The target is a DUF1579 domain-containing protein from Sphingomonadales. The site is made mostly of β-strands, with some adjoining loops, and mixes hydrophobic, polar and charged side chains.

Target sequence: MINRVRKGIWLAAALVAVSGCAGRAEVRAGPPGAGCTDPVYRQLDFKIGEFKVTGIGGAPAGESKVEAVLGGCMLLEQWRGAISGYGRAHMFYDKSDRLWRLIFVTDDGETMYLSGQFEGSALVLTGENDIDSFVGLHRMSFSPLADGGNRQLWELSIDKGATWKVIHDGTYRRVVGR

The starting design, a 67-residue minibinder: DDESALSLGGGGFQRFYRRFFSSKFVDSDSDESEEERNKRMEDLFKKYNVTPDLQDLLRQIVKKAKK

The two are predicted to dock like this:
Amino acid sequence: MINRVRKGIWLAAALVAVSGCAGRAEVRAGPPGAGCTDPVYRQLDFKIGEFKVTGIGGAPAGESKVEAVLGGCMLLEQWRGAISGYGRAHMFYDKSDRLWRLIFVTDDGETMYLSGQFEGSALVLTGENDIDSFVGLHRMSFSPLADGGNRQLWELSIDKGATWKVIHDGTYRRVVGR
Amino acid sequence: DDESALSLGGGGFQRFYRRFFSSKFVDSDSDESEEERNKRMEDLFKKYNVTPDLQDLLRQIVKKAKK
């Protein structure tokens, strides 16, 4: 059997021919990482779940599903907007810079990059972005609600933080049984 | 319900603009005056219960796009 594996090396010679240009054997995946278990990585866990989202006055905004991935090192949001369409957010604690970061991408190729820290119970993220023609300094705040939901406040400043206007004030209500 | 209210959660101004202000779909490409367009925009803000802050931002964006 093992000697036939050596005879199967003529098939491996074909594999060697395939690997010749790359110059490398295929790398095996290492063991799974330890994940992210320190308390700082759990600070945004109130966003995990499935939610119906409304704006001011109960206006429908969309639906959100958030999962912890990479052993708790990142939260992944799937967004489906009533107008805005589909989007995905990556929310994670950057241990090198000791900042929370958010990267958002839509199915129209709009993008947003935010960074920041918790201020009390709320995560406050900022960044200069051009998303969907909203050009300027963006501020996005996330806070837990007593009912097990959460609030997302999205603001824009076109004067470098001197004044702020609200783009979206979303209430995330957990879908029953989730 | 009949009270349609819209939120731009997660962005969506381009889709809102295309739905309600595109010359190809909403604007008709004809002789609509700026005054007629502004009235239609204000009627849409009322119909969809757009917040004052967002109305102000959208007016600025639309004016900038048209020069």
């Amino acid at each position: 059997m093992i000697n036939r594996v050596r005879k199967g090396i003529w098939l491996a010679a074909a594999l060697v021919a395939v690997s010749g240009c790359a110059g490398r054997a295929e790398v095996r995946a290492g063991p799974p990482g330890a994940g992210c278990t320190d308390p700082v990585y759990r600070q945004l866990d109130f966003k995990i779940g499935e939610f119906k989202v409304t704006g001011i006055g109960g206006a429908p905004a969309g639906e959100s599903k958030v999962e912890a991935v990479l052993g708790g090192c990142m939260l992944l949001e799937q967004w489906r907007g009533a107008i805005s369409g589909y989007g995905r957010a990556h929310m994670f604690y950057d241990k090198s810079d000791r900042l929370w970061r958010l990267i958002f991408v839509t199915d129209d190729g709009e993008t947003m990059y935010l960074s920041g820290q918790f201020e009390g119970s709320a995560l406050v993220l900022t960044g200069e972005n051009d998303i969907d023609s909203f050009v300027g300094l963006h501020r996005m705040s996330f806070s837990p609600l007593a009912d097990g939901g959460n609030r997302q406040l999205w603001e824009l400043s076109i004067d470098k933080g001197a004044t702020w206007k609200v783009i979206h004030d979303g209430t995330y209500r957990r879908v029953v049984g989730r | 319900d009949d009270e349609s209210a819209l939120s731009l959660g997660g962005g969506g101004f381009q889709r809102f603009y295309r739905r309600f202000f595109s010359s190809k779909f909403v604007d008709s490409d004809s002789d609509e005056s700026e005054e007629e367009r502004n009235k239609r925009m204000e009627d849409l803000f009322k119909k969809y219960n757009v917040t004052p802050d967002l109305q102000d931002l959208l007016r600025q964006i639309v004016k900038k796009a048209k020069k």

All structures here come from modelling, and every binding outcome is computed from those models rather than measured. The starting design has no reliably predicted placement on the target. Each round makes substitutions in the binder, always starting from the best design so far.

Problem 1. Is the S7→T/G10→Q/L54→R variant expected to keep, gain or lose binding to the target?

Solution. It is likely to lose binding. A binder loop gains a branched side chain at 7 and an amide at 10, while helix 3 trades a leucine for a positive charge. Neither version docks convincingly, so contacts cannot explain the loss. The starting design stays.

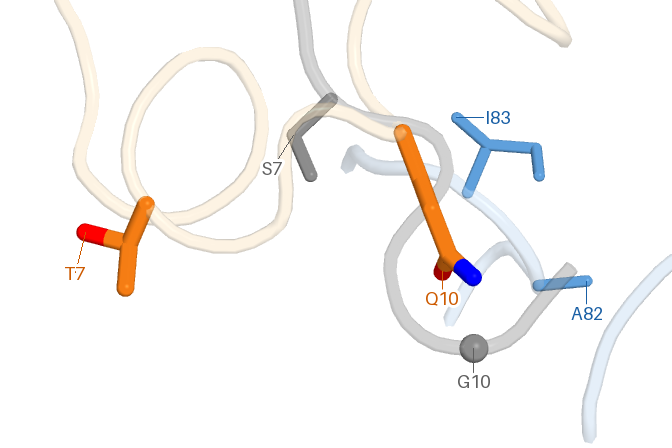
G10→Q and S7→T near the target's A82 and I83, with the old binder laid onto the new pose, old side chains gray, new ones orange and target residues blue. Here and below, any dashes link polar atoms that lie close in one sampled model; the description keeps to bonds found in a majority of the models.

Problem 2. Suppose L6→N/F13→M/Q60→S were present. Would the design be predicted to become a poorer binder?

Solution. Yes, a poorer one, by prediction. The loop leucine turns polar, helix 1 loses an aromatic ring, and a helix 3 side chain shortens. Again there is no trustworthy pose in which to seek a cause.

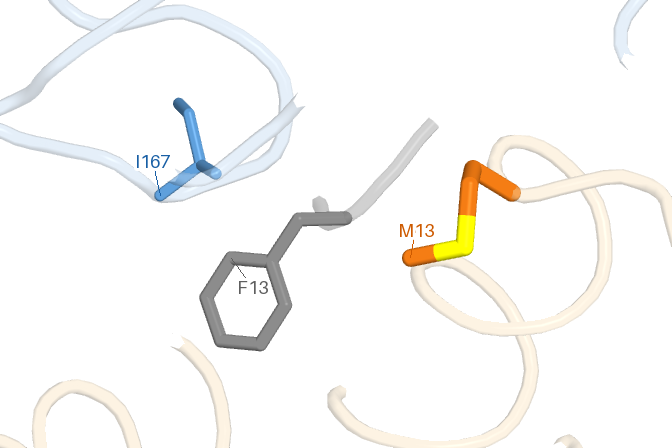
F13→M near the target's I167, with the old binder laid onto the new pose.

Problem 3. Does L6→F/D56→I/L57→F improve the predicted affinity?

Solution. No, predicted affinity drops. These substitutions add hydrophobic bulk to the loop and helix 3 and remove an acid. Such surface helps only when it meets a complementary patch, and the model settles on no placement that would supply one.

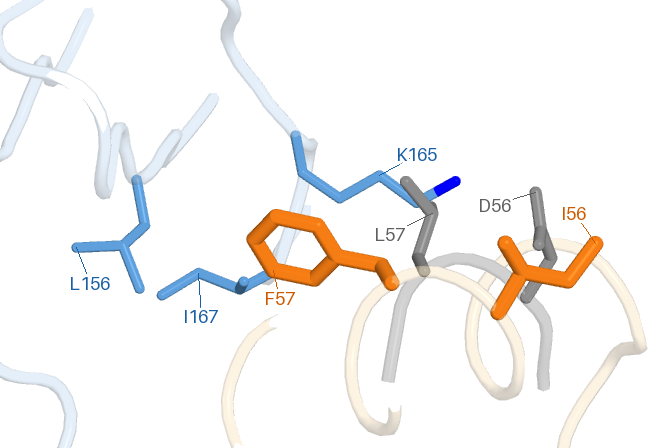
L57→F and D56→I near the target's L156, K165 and I167, with the old binder laid onto the new pose.

Problem 4. Does modelled binding survive Q14→L/F16→L/L54→F intact?

Solution. No, it weakens in the model. Helix 1 receives leucines in place of an amide and a ring, and helix 3 gains a ring. The binder's position remains uncertain, and so does the reason for the decline.

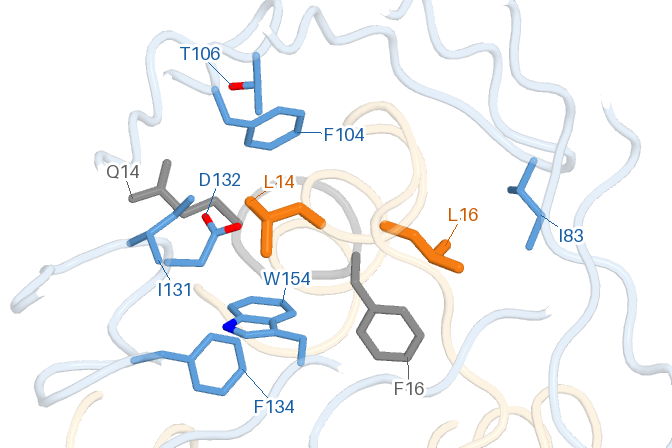
Q14→L and F16→L with target residues including I83, F104, I131 and W154, the old binder laid onto the new pose.

Problem 5. Is any binding penalty expected from F13→Y/D56→A/I61→S?

Solution. Yes, a penalty is expected. The helix 1 ring acquires a hydroxyl, while an acid and an isoleucine in helix 3 give way to small residues. Without a dependable pose, the cost cannot be traced to any of them.

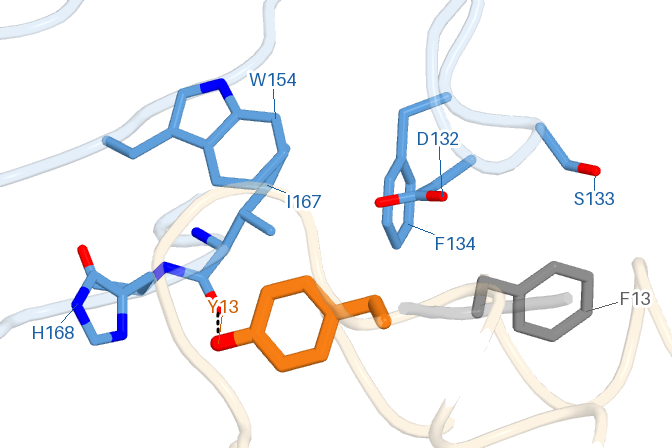
F13→Y with target residues including F134, W154, I167 and H168.

Problem 6. Is complex formation predicted to be favoured or disfavoured by G11→A/F16→Y/L54→R?

Solution. Disfavoured, in the prediction. Alanine restricts the loop backbone, and both helix substitutions add polarity, but no credible complex emerges. L54→R has now appeared in two unsuccessful rounds, though never alone.

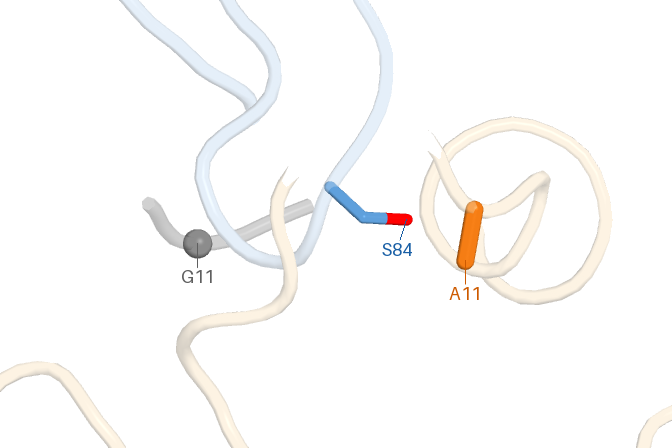
G11→A near the target's S84, with the old binder laid onto the new pose.

Problem 7. Should we expect G9→T/F13→A/L54→M to keep, gain or lose binding?

Solution. It is likely to lose binding. Threonine replaces a flexible loop glycine, the helix 1 ring shrinks to a methyl group, and helix 3 gets a more pliable hydrophobic residue. Docking is still unresolved, and the starting design remains the best design so far.

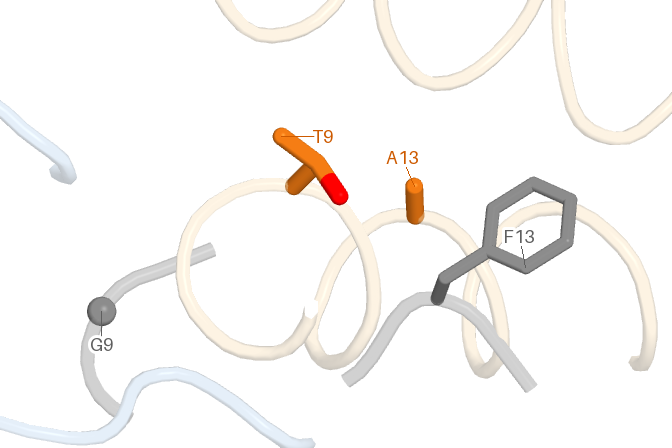
G9→T and F13→A, with the old binder laid onto the new pose and no target residue near enough to draw.

Problem 8. Suppose L6→G/S7→A/G10→F were present. Would the design be predicted to become a poorer binder?

Solution. No, a far better one is predicted. These loop positions had no assignable contacts before, but the binder now takes a definite pose. Its G6 forms a backbone-to-backbone hydrogen bond with the target's I56, and its A7 rests against the target's A59 and A61. Its F10 nestles among the target's E77, W79, A89, L102, F104 and M140.

A plausible reading is that phenylalanine anchors the loop in a largely hydrophobic pocket, which glycine cannot fill and the glutamine of round 1 suits poorly. Small residues at 6 and 7 may let the backbone approach the target's strand. The substitutions arrive together, so they share the credit, and all three are carried forward.

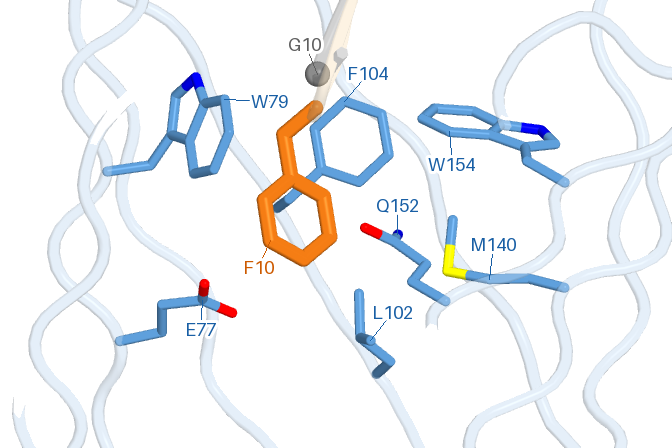
G10→F among the target's E77, W79, L102, F104, M140, Q152 and W154.

Problem 9. Does F13→M/D27→G/I61→V improve the predicted affinity?

Solution. No, predicted affinity drops sharply. In the best design so far, F13 in helix 1 lies against the target's L156 and I167, and I61 in helix 3 against the target's F134 and I158. The binder's loop residue D27 sits near a like charge, the target's D132.

The variant loses its defined pose. Removing that repulsion might help in isolation, but any benefit is outweighed, perhaps because methionine and valine cover the hydrophobic patches less well or glycine loosens the loop. The round 8 design stays.

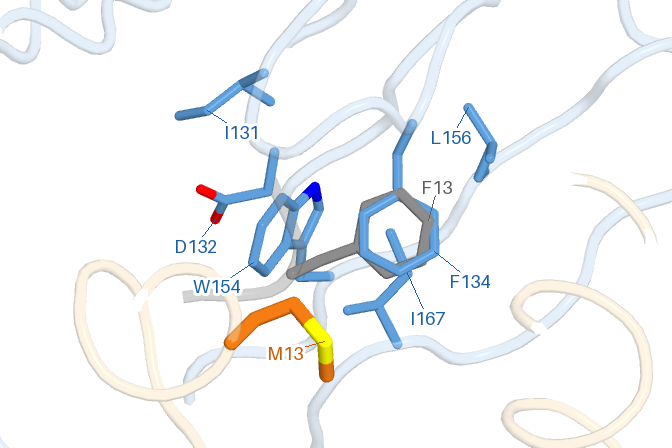
F13→M with target residues including F134, W154, L156 and I167.

Problem 10. Does modelled binding survive E3→K/F13→Y/D53→E intact?

Solution. No, it weakens greatly in the model. Beforehand, the binder's loop residue E3 leans on the target's I83. Its D53, in helix 3, touches the target's K165 and hydrogen-bonds to the backbone of the target's V166. Afterwards no placement is reliable.

The longer glutamate may misalign that bond, and the tyrosine hydroxyl may sit poorly beside the target's L156 and I167. The charge reversal at 3 could also contribute.

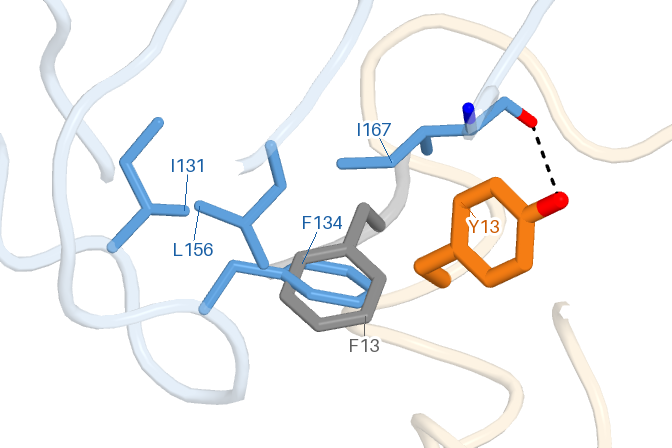
F13→Y beside the target's I131, F134, L156 and I167.

Problem 11. Is any binding penalty expected from E3→F/F16→Q/K64→A?

Solution. Yes, a large one is expected. The binder's E3 lay on the target's I83, whereas F3 finds no lasting partner. In helix 1, Q16 presses on that isoleucine, which F16 only grazed. In helix 3, K64 lay along the target's F134 and hydrogen-bonded to the backbone of the target's I158, and alanine keeps neither contact.

The pose shifts. The binder's R18 gains salt bridges to the target's D108 and D132, and its L54 meets the target's F134. However, its loop loses the G6 bond to target I56, the A7 contact with target A59 and the L8 bond to target S84. The new contacts apparently cannot compensate for an unseated loop and the missing lysine.

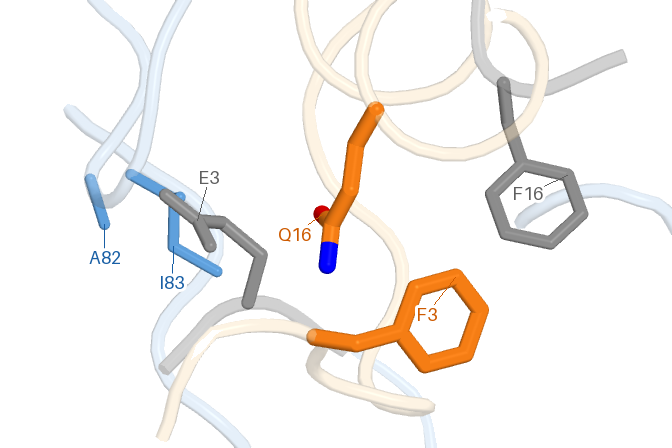
E3→F and F16→Q near the target's A82 and I83.

Problem 12. Is complex formation predicted to be favoured or disfavoured by Q60→R/I61→R/A65→M?

Solution. Strongly disfavoured, in the prediction. All three positions lie in helix 3. The binder's Q60 skims the target's I158 and K165, its I61 sits on the target's F134 and I158, and its A65 just reaches that same phenylalanine.

The variant has no settled pose. Arginine probably suits neither the hydrophobic patch nor the neighbouring lysine, and methionine may crowd position 65.

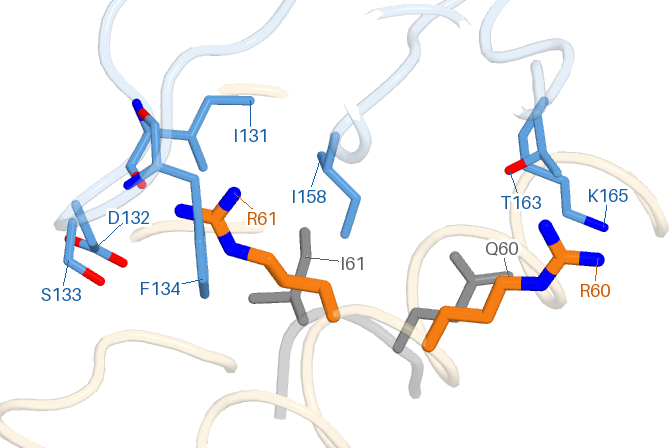
I61→R and Q60→R near target residues including F134, I158 and K165, with the variant laid onto the earlier design's pose.

Problem 13. Is the F10→N/G12→M/R18→Q variant expected to keep, gain or lose binding?

Solution. It is likely to lose a great deal of binding, and it no longer docks convincingly. Asparagine is small and polar for the pocket that the binder's F10 fills. In helix 1, G12 passes lightly by the target's I83 and S84, where methionine may not fit, and glutamine cannot reproduce the salt bridge from R18 to the target's E110. The result agrees with F10 being an anchor but does not isolate it.

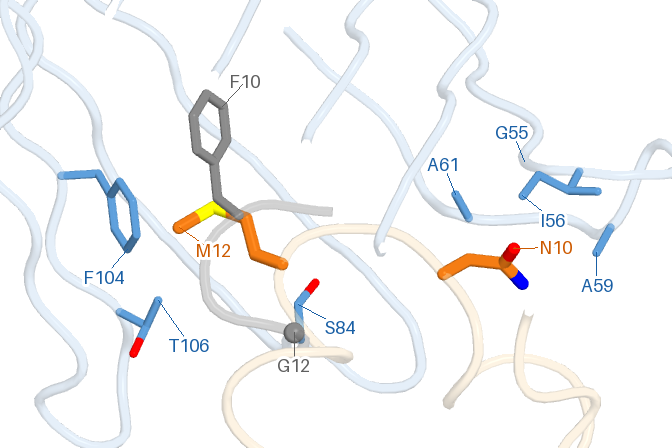
F10→N and G12→M with target residues including I56, S84, F104 and T106, the variant laid onto the earlier design's pose.

Problem 14. Suppose F10→W/R15→K/Y17→F were present. Would the design be predicted to become a poorer binder?

Solution. Yes, a poorer one is predicted, although it stays docked. The binder's W10 still occupies the pocket. It gives up the target's E77 and A89, reaches the target's F142 and Q152, and makes a backbone hydrogen bond with the target's W79.

Helix 1 loses more. Its R15 hydrogen-bonded to the backbone of the target's I83 and S84 and formed salt bridges with the target's D107 and D108, while K15 merely touches the serine. Its Y17 lay on the target's I131 and D132 and hydrogen-bonded to the aspartate, while F17 holds no stable contact.

Elsewhere, binder F13 gains target W154, but the loop loses its contacts from E3 to target I83, A7 to target A61 and L8 to target S84. The loss may reflect the value of arginine's broad guanidinium group and tyrosine's hydroxyl, though the larger ring at 10 could also disturb the loop.

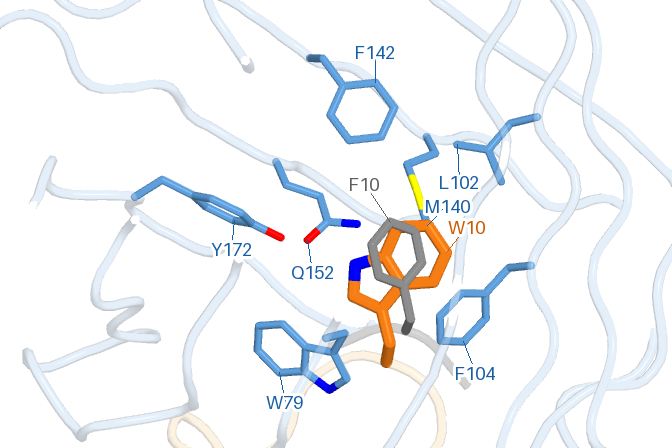
F10→W among the target's W79, L102, F104, M140, F142, Q152 and Y172.

Problem 15. Does E3→Y/F10→Y/L54→A improve the predicted affinity?

Solution. No, predicted affinity falls steeply, and the pose becomes uncertain. The binder's E3 had touched the target's I83, its F10 had filled the pocket, and its L54 in helix 3 had brushed the target's V166 and I167. Burying a tyrosine hydroxyl without a partner could be costly, so aromatic character alone may not suffice at 10. The ring at 3 or the shortened side chain at 54 could equally be responsible.

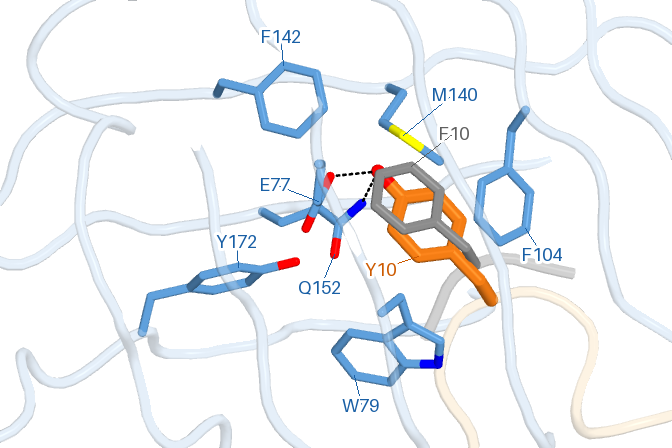
F10→Y among target residues including E77, W79, F104, M140 and Q152.

Problem 16. Does modelled binding survive L8→V/R15→E/Q60→W intact?

Solution. No, it is much weaker in the model, which cannot place the variant with confidence. The binder's loop residue L8 had rested on the target's I83, with backbone hydrogen bonds involving the target's S84 and H168. Valine may alter that fit, and tryptophan may be too bulky for the glancing contact made by the binder's Q60. The clearest suspect is R15→E, which would set an acid against the target's D107 and D108, turning attraction into repulsion.

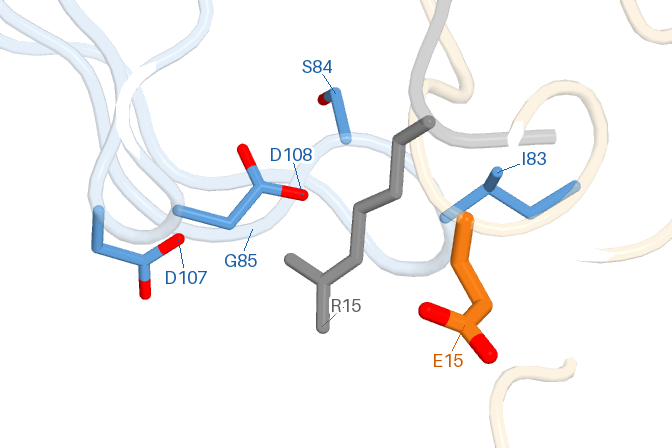
R15→E near the target's I83, S84, G85, D107 and D108, with the variant laid onto the earlier design's pose.

Problem 17. Is any binding penalty expected from E3→I/S4→N/Q60→M?

Solution. None; a gain is expected. In the binder's loop, I3 keeps the contact that E3 made with the target's I83, now pairing two aliphatic side chains. N4, like the serine before it, only skims the target's A59 and I83. In helix 3, M60 settles against the target's I158, which glutamine hardly reached. The backbone hydrogen bond to the target's S84 passes from binder L8 to F10, and binder D53 gains packing against the target's V166.

The gain plausibly comes from better matching of the target's exposed isoleucines. Shape probably matters too, since aromatic residues at 3 and 60 appeared only in poorer variants. No substitution is isolated, and all three are kept.

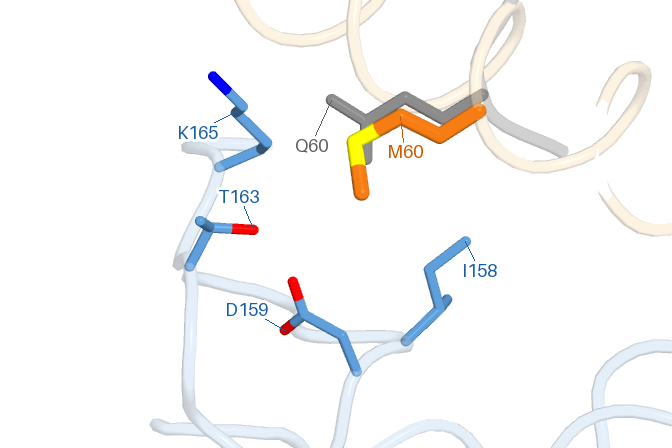
Q60→M beside the target's I158, D159, T163 and K165.

The best design overall is that of round 17, carrying E3→I/S4→N/L6→G/S7→A/G10→F/Q60→M. It has a confidently modelled interface and is predicted to bind far better than the start.

Final sequence: DDINAGALGFGGFQRFYRRFFSSKFVDSDSDESEEERNKRMEDLFKKYNVTPDLQDLLRMIVKKAKK

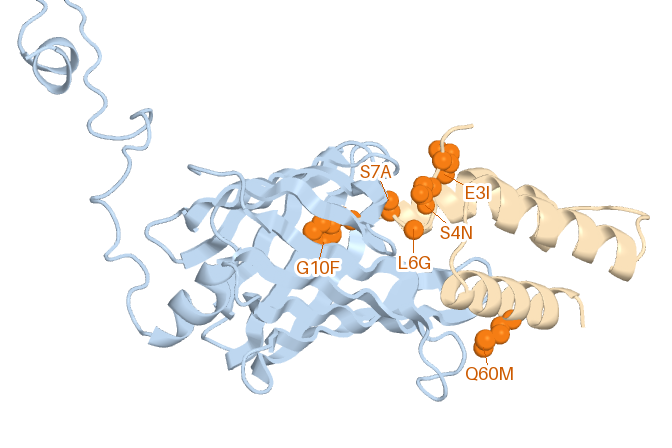
The whole final complex, with the target pale blue, the binder pale orange and the side chains that differ from the start as orange spheres.

The predictions favour a binder whose loop places phenylalanine at 10 in the pocket lined by the target's W79, L102, F104 and M140. Small residues at binder positions 6 and 7 suit the approach to the target's I56, A59 and A61, and aliphatic side chains at 3 and 8 cover the target's I83.

In helix 1, they favour phenylalanine at 13 against the target's L156 and I167, arginine at 15 for the target's D107, D108 and nearby backbone, and tyrosine at 17 for the target's D132. In helix 3, binder L57, M60 and I61 together cover the target's L156, I158 and F134. Around them, binder D53 and K64 hydrogen-bond to the target's backbone, and binder D56 pairs with the target's K165.

The predictions argue against polar groups at binder positions 10 and 13, an acid at 15, arginines at 60 and 61, aromatic bulk at 3 or 60, and trimming away the hydrogen-bonding groups at 15, 17 and 64. Because every round combines substitutions, each of these preferences is an inference from the group in which it was tried.